The target is 60S ribosomal protein L27: MFSVVLQGRHAGKKVVVIKQQDEGTKEHGFPYVIAAGIERYPLKVTKSMGAKKLARRSKIKPFIKVINYNHLFPTRYALELEGLKGVVSNDTFKEVSQREEAKKAIKKLFEERYQSGKNRWFFTPLRF

The starting binder is a nanobody, numbered sequentially along its chain: EVQLVESGGGLVQAGGSLRLSCVASGIDIEDYALAWYRQPPGNERDWVATIRLSRKRYADSVKGRFTVSRDNAKNTLYLQMNSLEPEDTATYYCWDLDDDIWGQGTLVTVSS

Computed backbone of the complex, before any changes:
């Protein structure tokens, strides 16, 4: 399910919820989600492009972030992206290397989805 | 084509109340995620409230004072603002989160 971040650094950004923690933890004393979104968007692509140019223009820089559940609002757009389950854990944000590995996995999934032409709404930035 | 038109802004004394309206066309607002944001003079836009179907969310700074609602028959989103403070002075915008459409804004000035 696609959501929009309501406030904070990424306010106005489209995200997908990866993990929801309905109860706080000692790290975060509030209900939260771990969400992924797009920091740098892919360029326009066409079917006439060669494979090398297509791959270069489809690159995506993602972000992952812990977000207070009350600062997210679900949109009416659905997401079917099963590969996101298990990409993050409660420990992902404790280690730089684990966060970078999670980002790499998310980047691959987002780029594959973009190249397939699915979920175009998600890959279009809001004019926030 | 989606259009949002805000109204109801004005000058009010601290402690007073106002109700803002956002009339929508081109969508059926019942199924859309809609929000109120405000931009204080010289500052960035701040989230105020969001509604979709029966779900509502409020910024901490307005909880208990502001109420978001809608009238589906009139296709209109409302923001009831009570116990207004000078810090509530801003241009208030209606936003369609699903389509990324903003209204023109309506100015609210709260005098001390």
């Amino acid at each position: 399910m696609f959501s929009v971040v309501l406030q904070g650094r990424h306010a106005g950004k489209k995200v997908v919820v990866i993990k929801q923690q309905d109860e706080g933890t000692k790290e975060h004393g509030f209900p939260y989600v771990i969400a992924a979104g797009i920091e740098r968007y892919p360029l326009k692509v066409t079917k006439s492009m060669g494979a090398k140019k297509l791959a270069r223009r489809s690159k995506i820089k993602p972000f992952i972030k812990v977000i207070n559940y009350n600062h997210l609002f679900p949109t009416r757009y659905a997401l079917e992206l099963e590969g996101l389950k298990g990409v993050v854990s409660n420990d992902t944000f404790k280690e730089v290397s684990q966060r970078e590995e999670a980002k790499k996995a998310i980047k691959k999934l987002f780029e594959e989805r973009y190249q397939s032409g699915k979920n175009r709404w998600f890959f279009t930035p809001l004019r926030f | 084509e989606v259009q949002l038109v805000e109204s109801g802004g004005g000058l009010v004394q601290a402690g007073g109340s106002l109700r803002l309206s956002c009339v929508a066309s081109g969508i059926d607002i019942e199924d859309y995620a809609l929000a109120w944001y405000r931009q204080p003079p010289g500052n960035e836009r701040d989230w105020v409230a969001t509604i979709r179907l029966s779900r509502k969310r409020y910024a901490d700074s307005v909880k208990g004072r502001f109420t978001v609602s809608r009238d589906n028959a009139k296709n209109t989103l409302y923001l009831q603002m009570n116990s207004l403070e000078p810090e509530d002075t801003a241009t208030y915008y209606c936003w369609d989160l699903d389509d990324d459409i903003w209204g023109q804004g309506t100015l609210v000035t709260v005098s001390s």

The structures and effects described here are predictions from a structural model, and none has been verified by measurement.

The first variant carries Trp95→Phe in the binder's CDR3, where the tryptophan packs against target Val4, Leu126 and Phe128. Predicted affinity for the target worsens. The model cannot place this variant with confidence, so its new contacts are unknown. Phenylalanine is still aromatic, but its single ring may be too small to span these hydrophobic side chains.

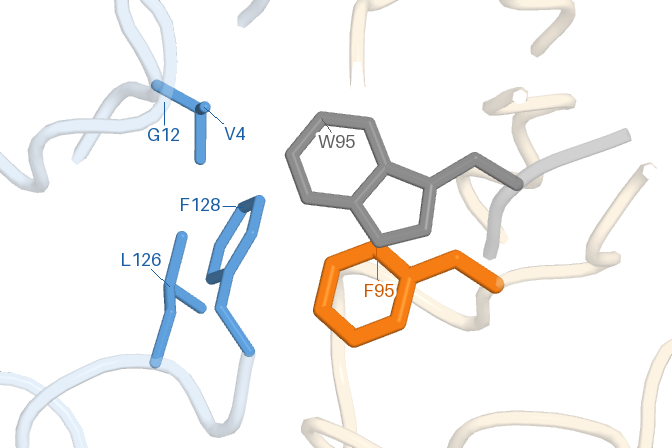
Trp95→Phe beside target Val4, Gly12, Leu126 and Phe128, with the old side chain in gray, the new one in orange and the target's residues in blue. Each close-up shows one of several predicted models, with close polar atoms joined by dashes; the discussion ignores those that don't recur across predictions.

Ile51→Ser changes a CDR2 residue that only grazes target Phe73. If tested, this variant should come out level with the parent sequence, the best design so far. Serine grazes Phe73 too, and binder Thr50 picks up a contact with target Leu6. The isoleucine apparently adds little to the interface, and the parent stays as it is.

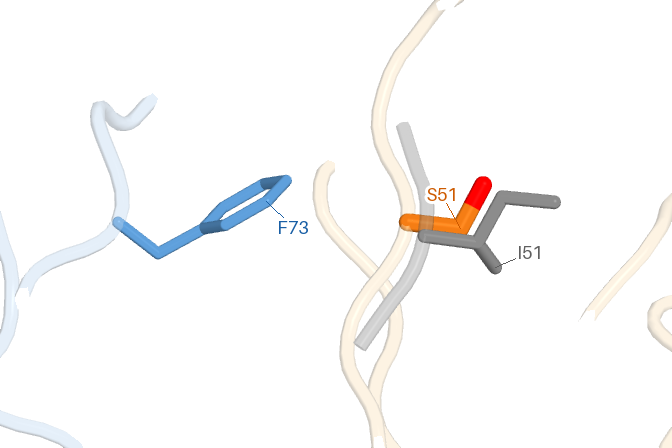
Ile51→Ser beside target Phe73.

Also in CDR2, Arg57→Tyr replaces a side chain that lies against target Phe73. The predicted outcome, compared with the parent sequence, is a large loss. No reliable pose emerges. Arginine can lay its flexible chain and flat, charged tip along an aromatic ring, an arrangement that a stiffer, neutral tyrosine may be unable to copy.

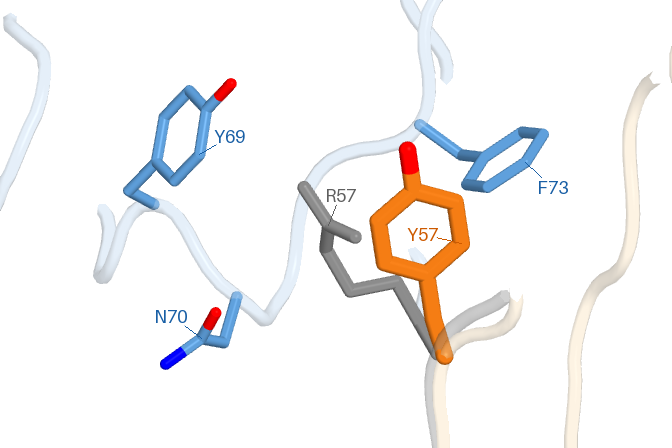
Arg57→Tyr overlaid on the parent's pose, with target Tyr69, Asn70 and Phe73.

In CDR3, Leu97 packs against target Val4. Applied to this binder, Leu97→Phe is predicted to be beneficial for binding. The ring keeps Val4 and also reaches target Leu6 and Phe73, so it probably fills this hydrophobic patch more completely. Binder Trp95 gives up its Val4 contact, while binder Trp102 gains a hydrogen bond to the backbone of target Arg127. This variant becomes the parent sequence.

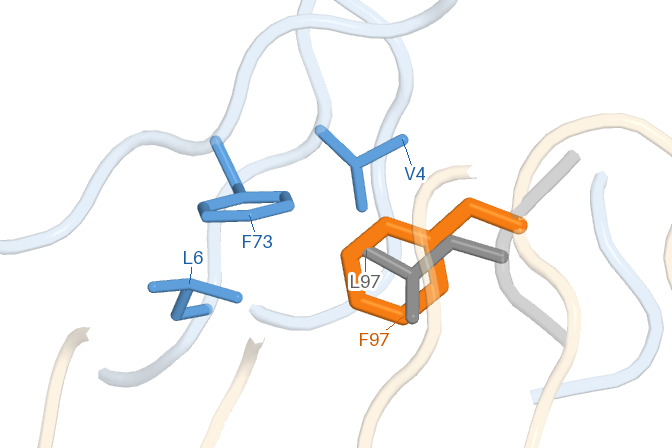
Leu97→Phe beside target Val4, Leu6 and Phe73.

Binder Trp95 now rests on target Leu126 and Phe128. Following Trp95→Val, the target is expected to be bound far less well than by the parent sequence. The model finds no convincing complex. Valine is smaller than phenylalanine and costs more, though on a different parent, which suggests that this site needs the breadth of the indole ring as well as its hydrophobicity.

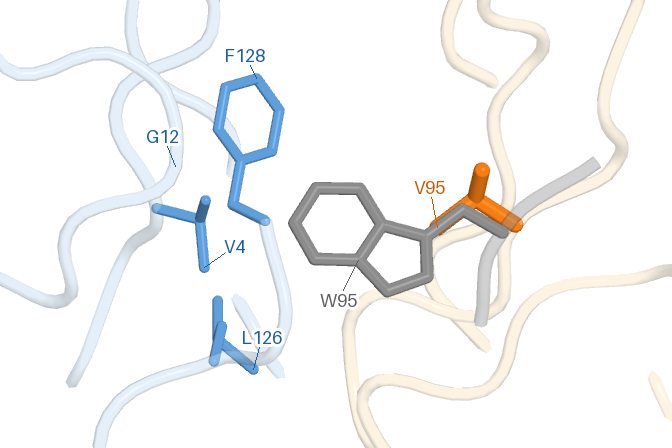
Trp95→Val overlaid on the parent's pose, with target Val4, Gly12, Leu126 and Phe128.

Tyr32→Ile/Asp98→His alters CDR1 and CDR3 together. Tyr32 packs against target Arg76 and hydrogen-bonds to it. Asp98 also packs on Arg76 and bonds to its backbone, while its own backbone bonds to target Tyr77 and Trp121. Predicted affinity improves.

Ile32 only brushes Arg76. His98 keeps the hydrogen bonds to the Arg76 backbone and Trp121, loses the one to Tyr77, and packs along target Thr75, Arg76 and Tyr77. Elsewhere, binder Thr50, Arg55 and Trp95 gain contacts with target Leu6, Pro74 and Val4, respectively. An imidazole may suit this loop by offering both a flat face and a hydrogen-bonding edge, but the gain cannot be assigned to either substitution alone. Both enter the parent sequence.

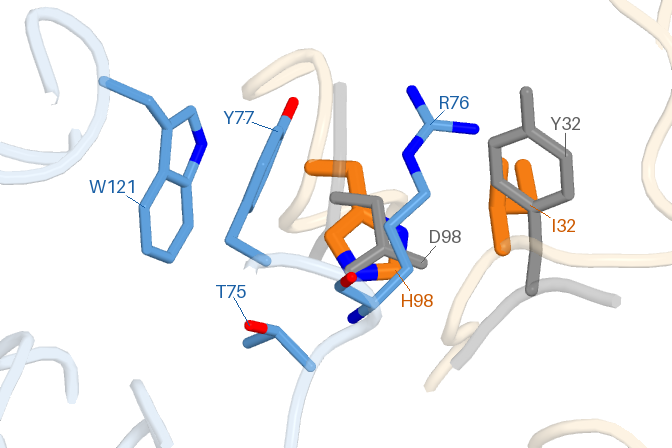
Tyr32→Ile/Asp98→His beside target Thr75, Arg76, Tyr77 and Trp121.

Arg52→Lys keeps the positive charge of a CDR2 residue that packs against target Phe73 and Arg76. In a test, it should fall far behind the parent sequence. Lysine holds Phe73 but loses Arg76. Binder Thr50 also comes away from target Leu6, and binder Arg55 from Phe73, although binder Arg57 gains hydrogen bonds to the backbones of target Tyr69 and Leu72. Charge alone seems insufficient here, and the flat guanidinium group may be what supports the surrounding packing.

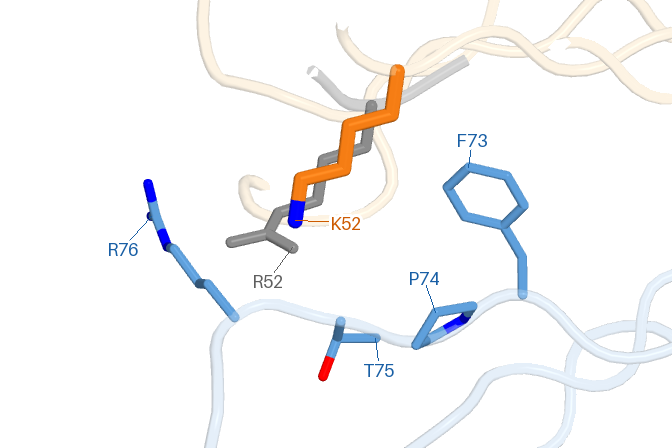
Arg52→Lys beside target Phe73, Pro74, Thr75 and Arg76.

His98→Lys replaces the CDR3 ring that lies along target Thr75, Arg76 and Tyr77 and bonds to the Arg76 backbone. Against the parent sequence, the computed result is a heavy loss. The variant has no dependable pose. Lysine lacks the compact ring and brings a full positive charge close to target Arg76, and either could be responsible.

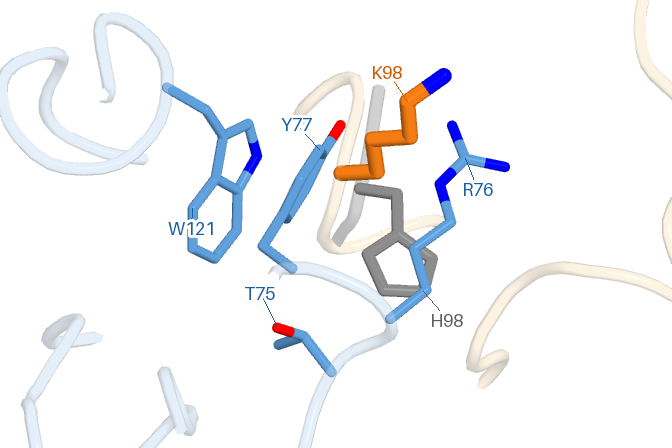
His98→Lys overlaid on the parent's pose, with target Thr75, Arg76, Tyr77 and Trp121.

Ile51→Lys returns to the CDR2 position that makes only glancing contact with target Phe73. This substitution is predicted to benefit binding. Lysine touches Phe73 just as lightly. The backbone of binder Asp31 gains a hydrogen bond to target Arg76, while binder Arg55 loses one to target Tyr69. These contacts do not readily explain the gain, and since serine was neutral, any effect is probably indirect. Lys51 is carried into the parent sequence.

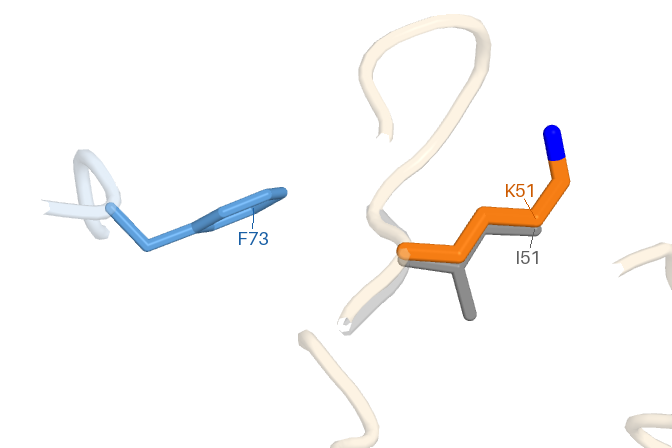
Ile51→Lys beside target Phe73.

In the current parent, binder Arg57 packs against target Asn70 and Phe73, and binder Phe97 against target Val4, Phe73 and Thr75. After Arg57→Thr/Phe97→Leu, the target is predicted to be bound much more weakly. The model settles on no clear binding mode. Both side chains next to Phe73 become smaller, which plausibly leaves it poorly covered, but their shares of the loss cannot be separated.

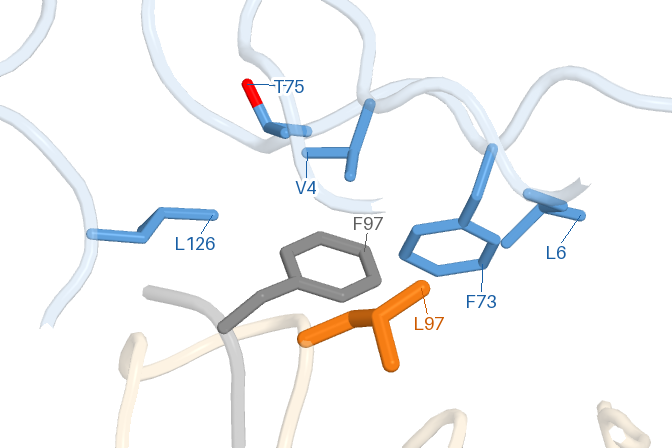
Phe97→Leu beside target Val4, Leu6, Phe73, Thr75 and Leu126.

Ile32→Tyr/Arg57→Met restores the original CDR1 residue, where isoleucine skims target Arg76, and replaces the arginine lying on target Asn70 and Phe73. Modelled affinity worsens sharply. No trustworthy pose is available. Tyr32 was compatible with a well-defined complex earlier, so suspicion falls on methionine, which is long and flexible but lacks arginine's charged tip. This pair alone cannot establish that.

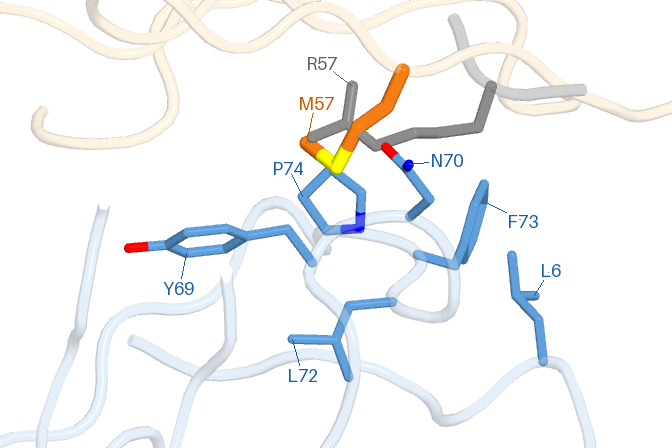
Arg57→Met beside target Leu6, Tyr69, Asn70, Leu72, Phe73 and Pro74.

Arg57→Met/Phe97→Leu changes the CDR2 contact with target Asn70 and Phe73 along with the CDR3 contact with target Val4, Phe73 and Thr75. If tested, it should trail the parent sequence by a wide margin. Its placement on the target is again uncertain. Leucine was already the less favorable residue at position 97, so this variant says little about methionine by itself.

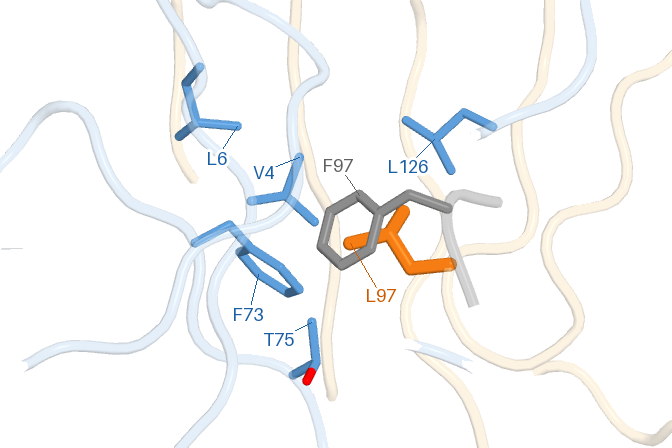
Phe97→Leu with target Val4, Leu6, Phe73, Thr75 and Leu126.

Arg57→Leu changes only the CDR2 side chain that meets target Asn70 and Phe73. The predicted outcome relative to the parent sequence is a large loss. The model offers no firm pose, but here the effect belongs to a single position. Hydrophobic bulk appears to be no substitute for arginine's reach and polar end, even beside an aromatic ring.

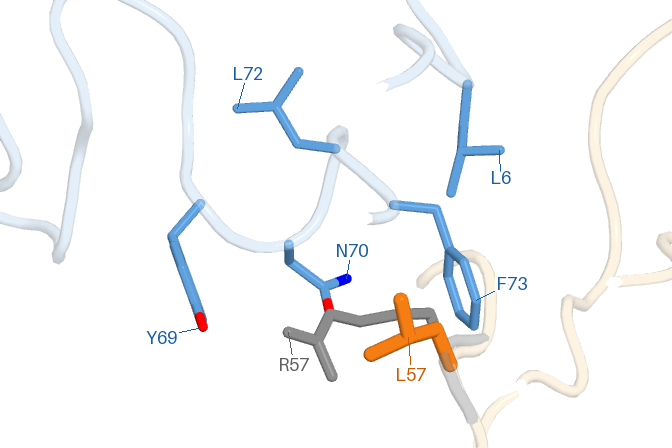
Arg57→Leu overlaid on the parent's pose, with target Leu6, Tyr69, Asn70, Leu72 and Phe73.

Arg57→His/Phe97→Leu again replaces two binder residues that share target Phe73, one also touching target Asn70 and the other target Val4 and Thr75. The pair is predicted to be strongly detrimental to binding. No confident complex results. Histidine is flat and polar but shorter than arginine and mostly uncharged, and the simultaneous removal of the Phe97 ring may add to the damage.

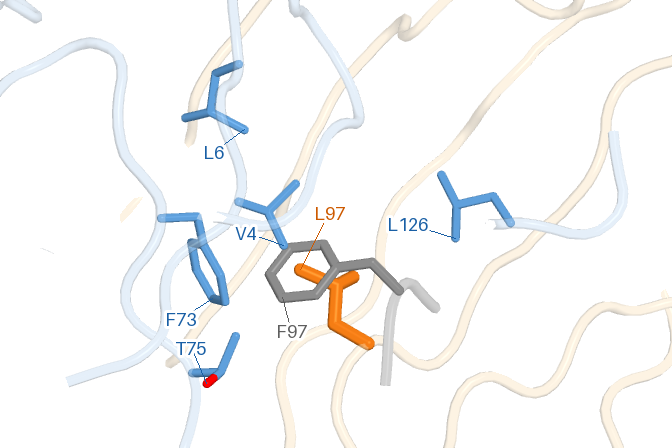
Phe97→Leu next to target Val4, Leu6, Phe73, Thr75 and Leu126.

Binder Thr50, in CDR2, sits against target Leu6 and Phe73, while binder His98 follows the target loop from Thr75 to Tyr77. With Thr50→Tyr/His98→Arg, the target should be bound far worse than by the parent sequence. The pose cannot be resolved with confidence. Tyrosine may crowd a space that fits threonine, and arginine, like lysine before it, puts a long cation near target Arg76. Either could account for the result.

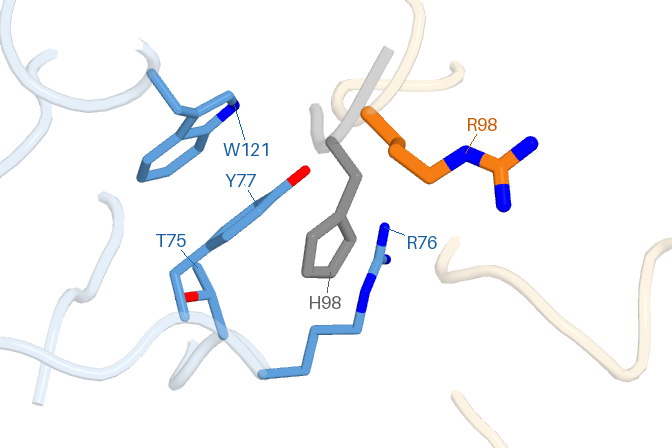
His98→Arg beside target Thr75, Arg76, Tyr77 and Trp121.

Arg57→Tyr is now applied to the current parent, in which the arginine contacts target Asn70 as well as Phe73. Predicted affinity drops steeply. As before, the model cannot seat the variant reliably. The same result on two parents suggests that the preference for arginine does not depend on the substitutions adopted in between.

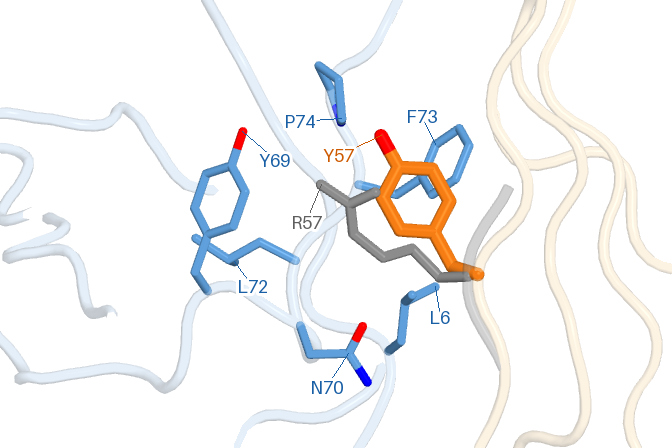
Arg57→Tyr overlaid on the parent's pose, with target Leu6, Tyr69, Asn70, Leu72, Phe73 and Pro74.

Lys56→Arg/Arg57→Asp changes adjacent CDR2 residues, the first only just reaching target Phe73 and the second packing on it and on target Asn70. Put to the test, this variant should finish well behind the parent sequence. It yields no credible pose. Aspartate shortens the side chain and reverses its charge, making it the likelier cause, though neither substitution is isolated. An arginine one position earlier does not appear to compensate.

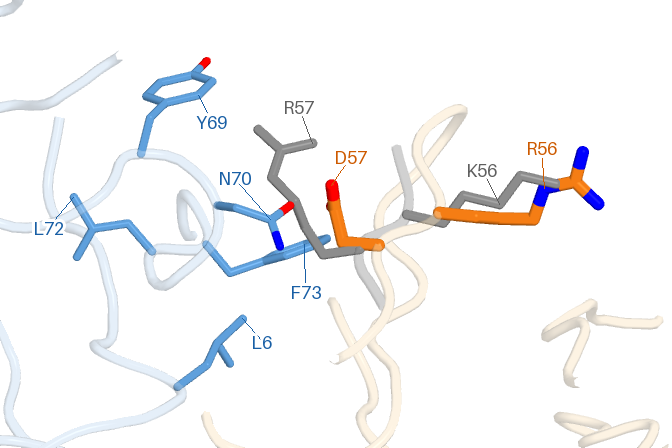
Lys56→Arg/Arg57→Asp overlaid on the parent's pose, with target Leu6, Tyr69, Asn70, Leu72 and Phe73.

Ala33→Gly removes a CDR1 methyl group that packs against target Phe73. Compared with the parent sequence, the predicted outcome is a large loss. Glycine makes no persistent contact with the target, and binder Asp100 loses both its salt bridge and a backbone hydrogen bond to target Arg127. The methyl probably fills a small gap beside Phe73, and glycine's flexibility may also loosen the fit further away.

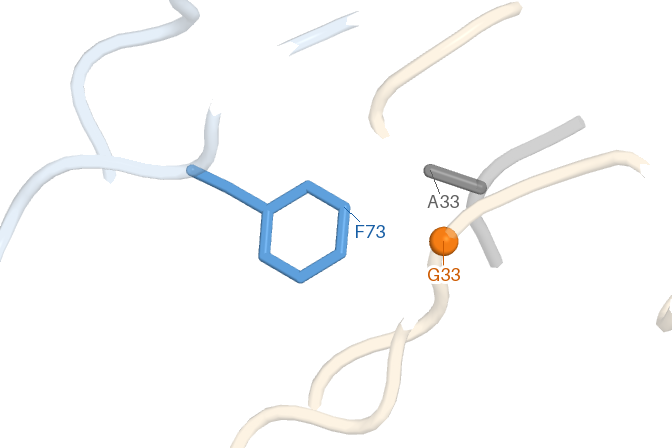
Ala33→Gly beside target Phe73.

The best design overall carries Tyr32→Ile/Ile51→Lys/Leu97→Phe/Asp98→His. It is predicted to bind far better than the starting nanobody, with a confidently modelled interface.

Its sequence is: EVQLVESGGGLVQAGGSLRLSCVASGIDIEDIALAWYRQPPGNERDWVATKRLSRKRYADSVKGRFTVSRDNAKNTLYLQMNSLEPEDTATYYCWDFHDDIWGQGTLVTVSS

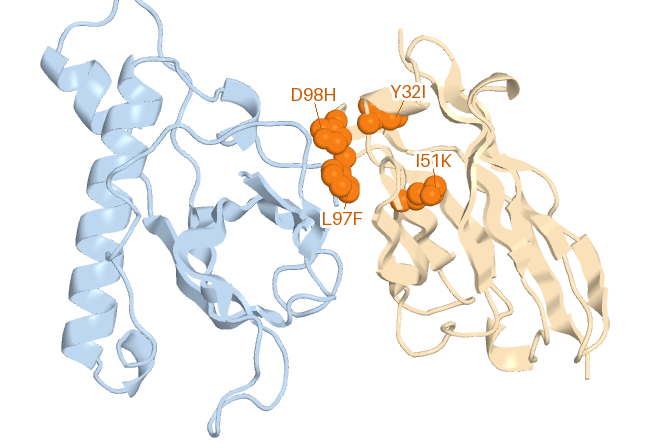
The whole final complex, with the target in pale blue, the binder in pale orange and the side chains that differ from the start as orange spheres.

Against this target, the predictions favor a binder that closely surrounds target Phe73. Binder Ala33, Thr50, Arg52, Arg55, Arg57 and Phe97 all pack against it. Position 33 needs its methyl group, and positions 52 and 57 favor arginine specifically. The hydrophobic surface formed by target Val4, Leu126 and Phe128 favors large aromatics, with tryptophan at binder position 95 and phenylalanine at 97, the latter bridging from Val4 to Phe73.

Along target Thr75 to Tyr77, the favored design has histidine at position 98, combining packing with a hydrogen bond to the target backbone, accompanied by isoleucine at 32. Binder Asp100 pairs with target Arg127, and framework residues Tyr37, Trp47 and Trp102 cover target Leu6, Gln7 and Phe128, although none of these binder positions was varied. Position 51 is tolerant, with lysine favored for reasons the contacts leave unclear.

The predictions argue against shrinking binder Ala33, Trp95 or Phe97, putting a long positive side chain at 98, and replacing Arg57. Even exchanging Arg52 for lysine is disfavored, so the shape of the side chains around target Phe73 should be preserved along with their charge.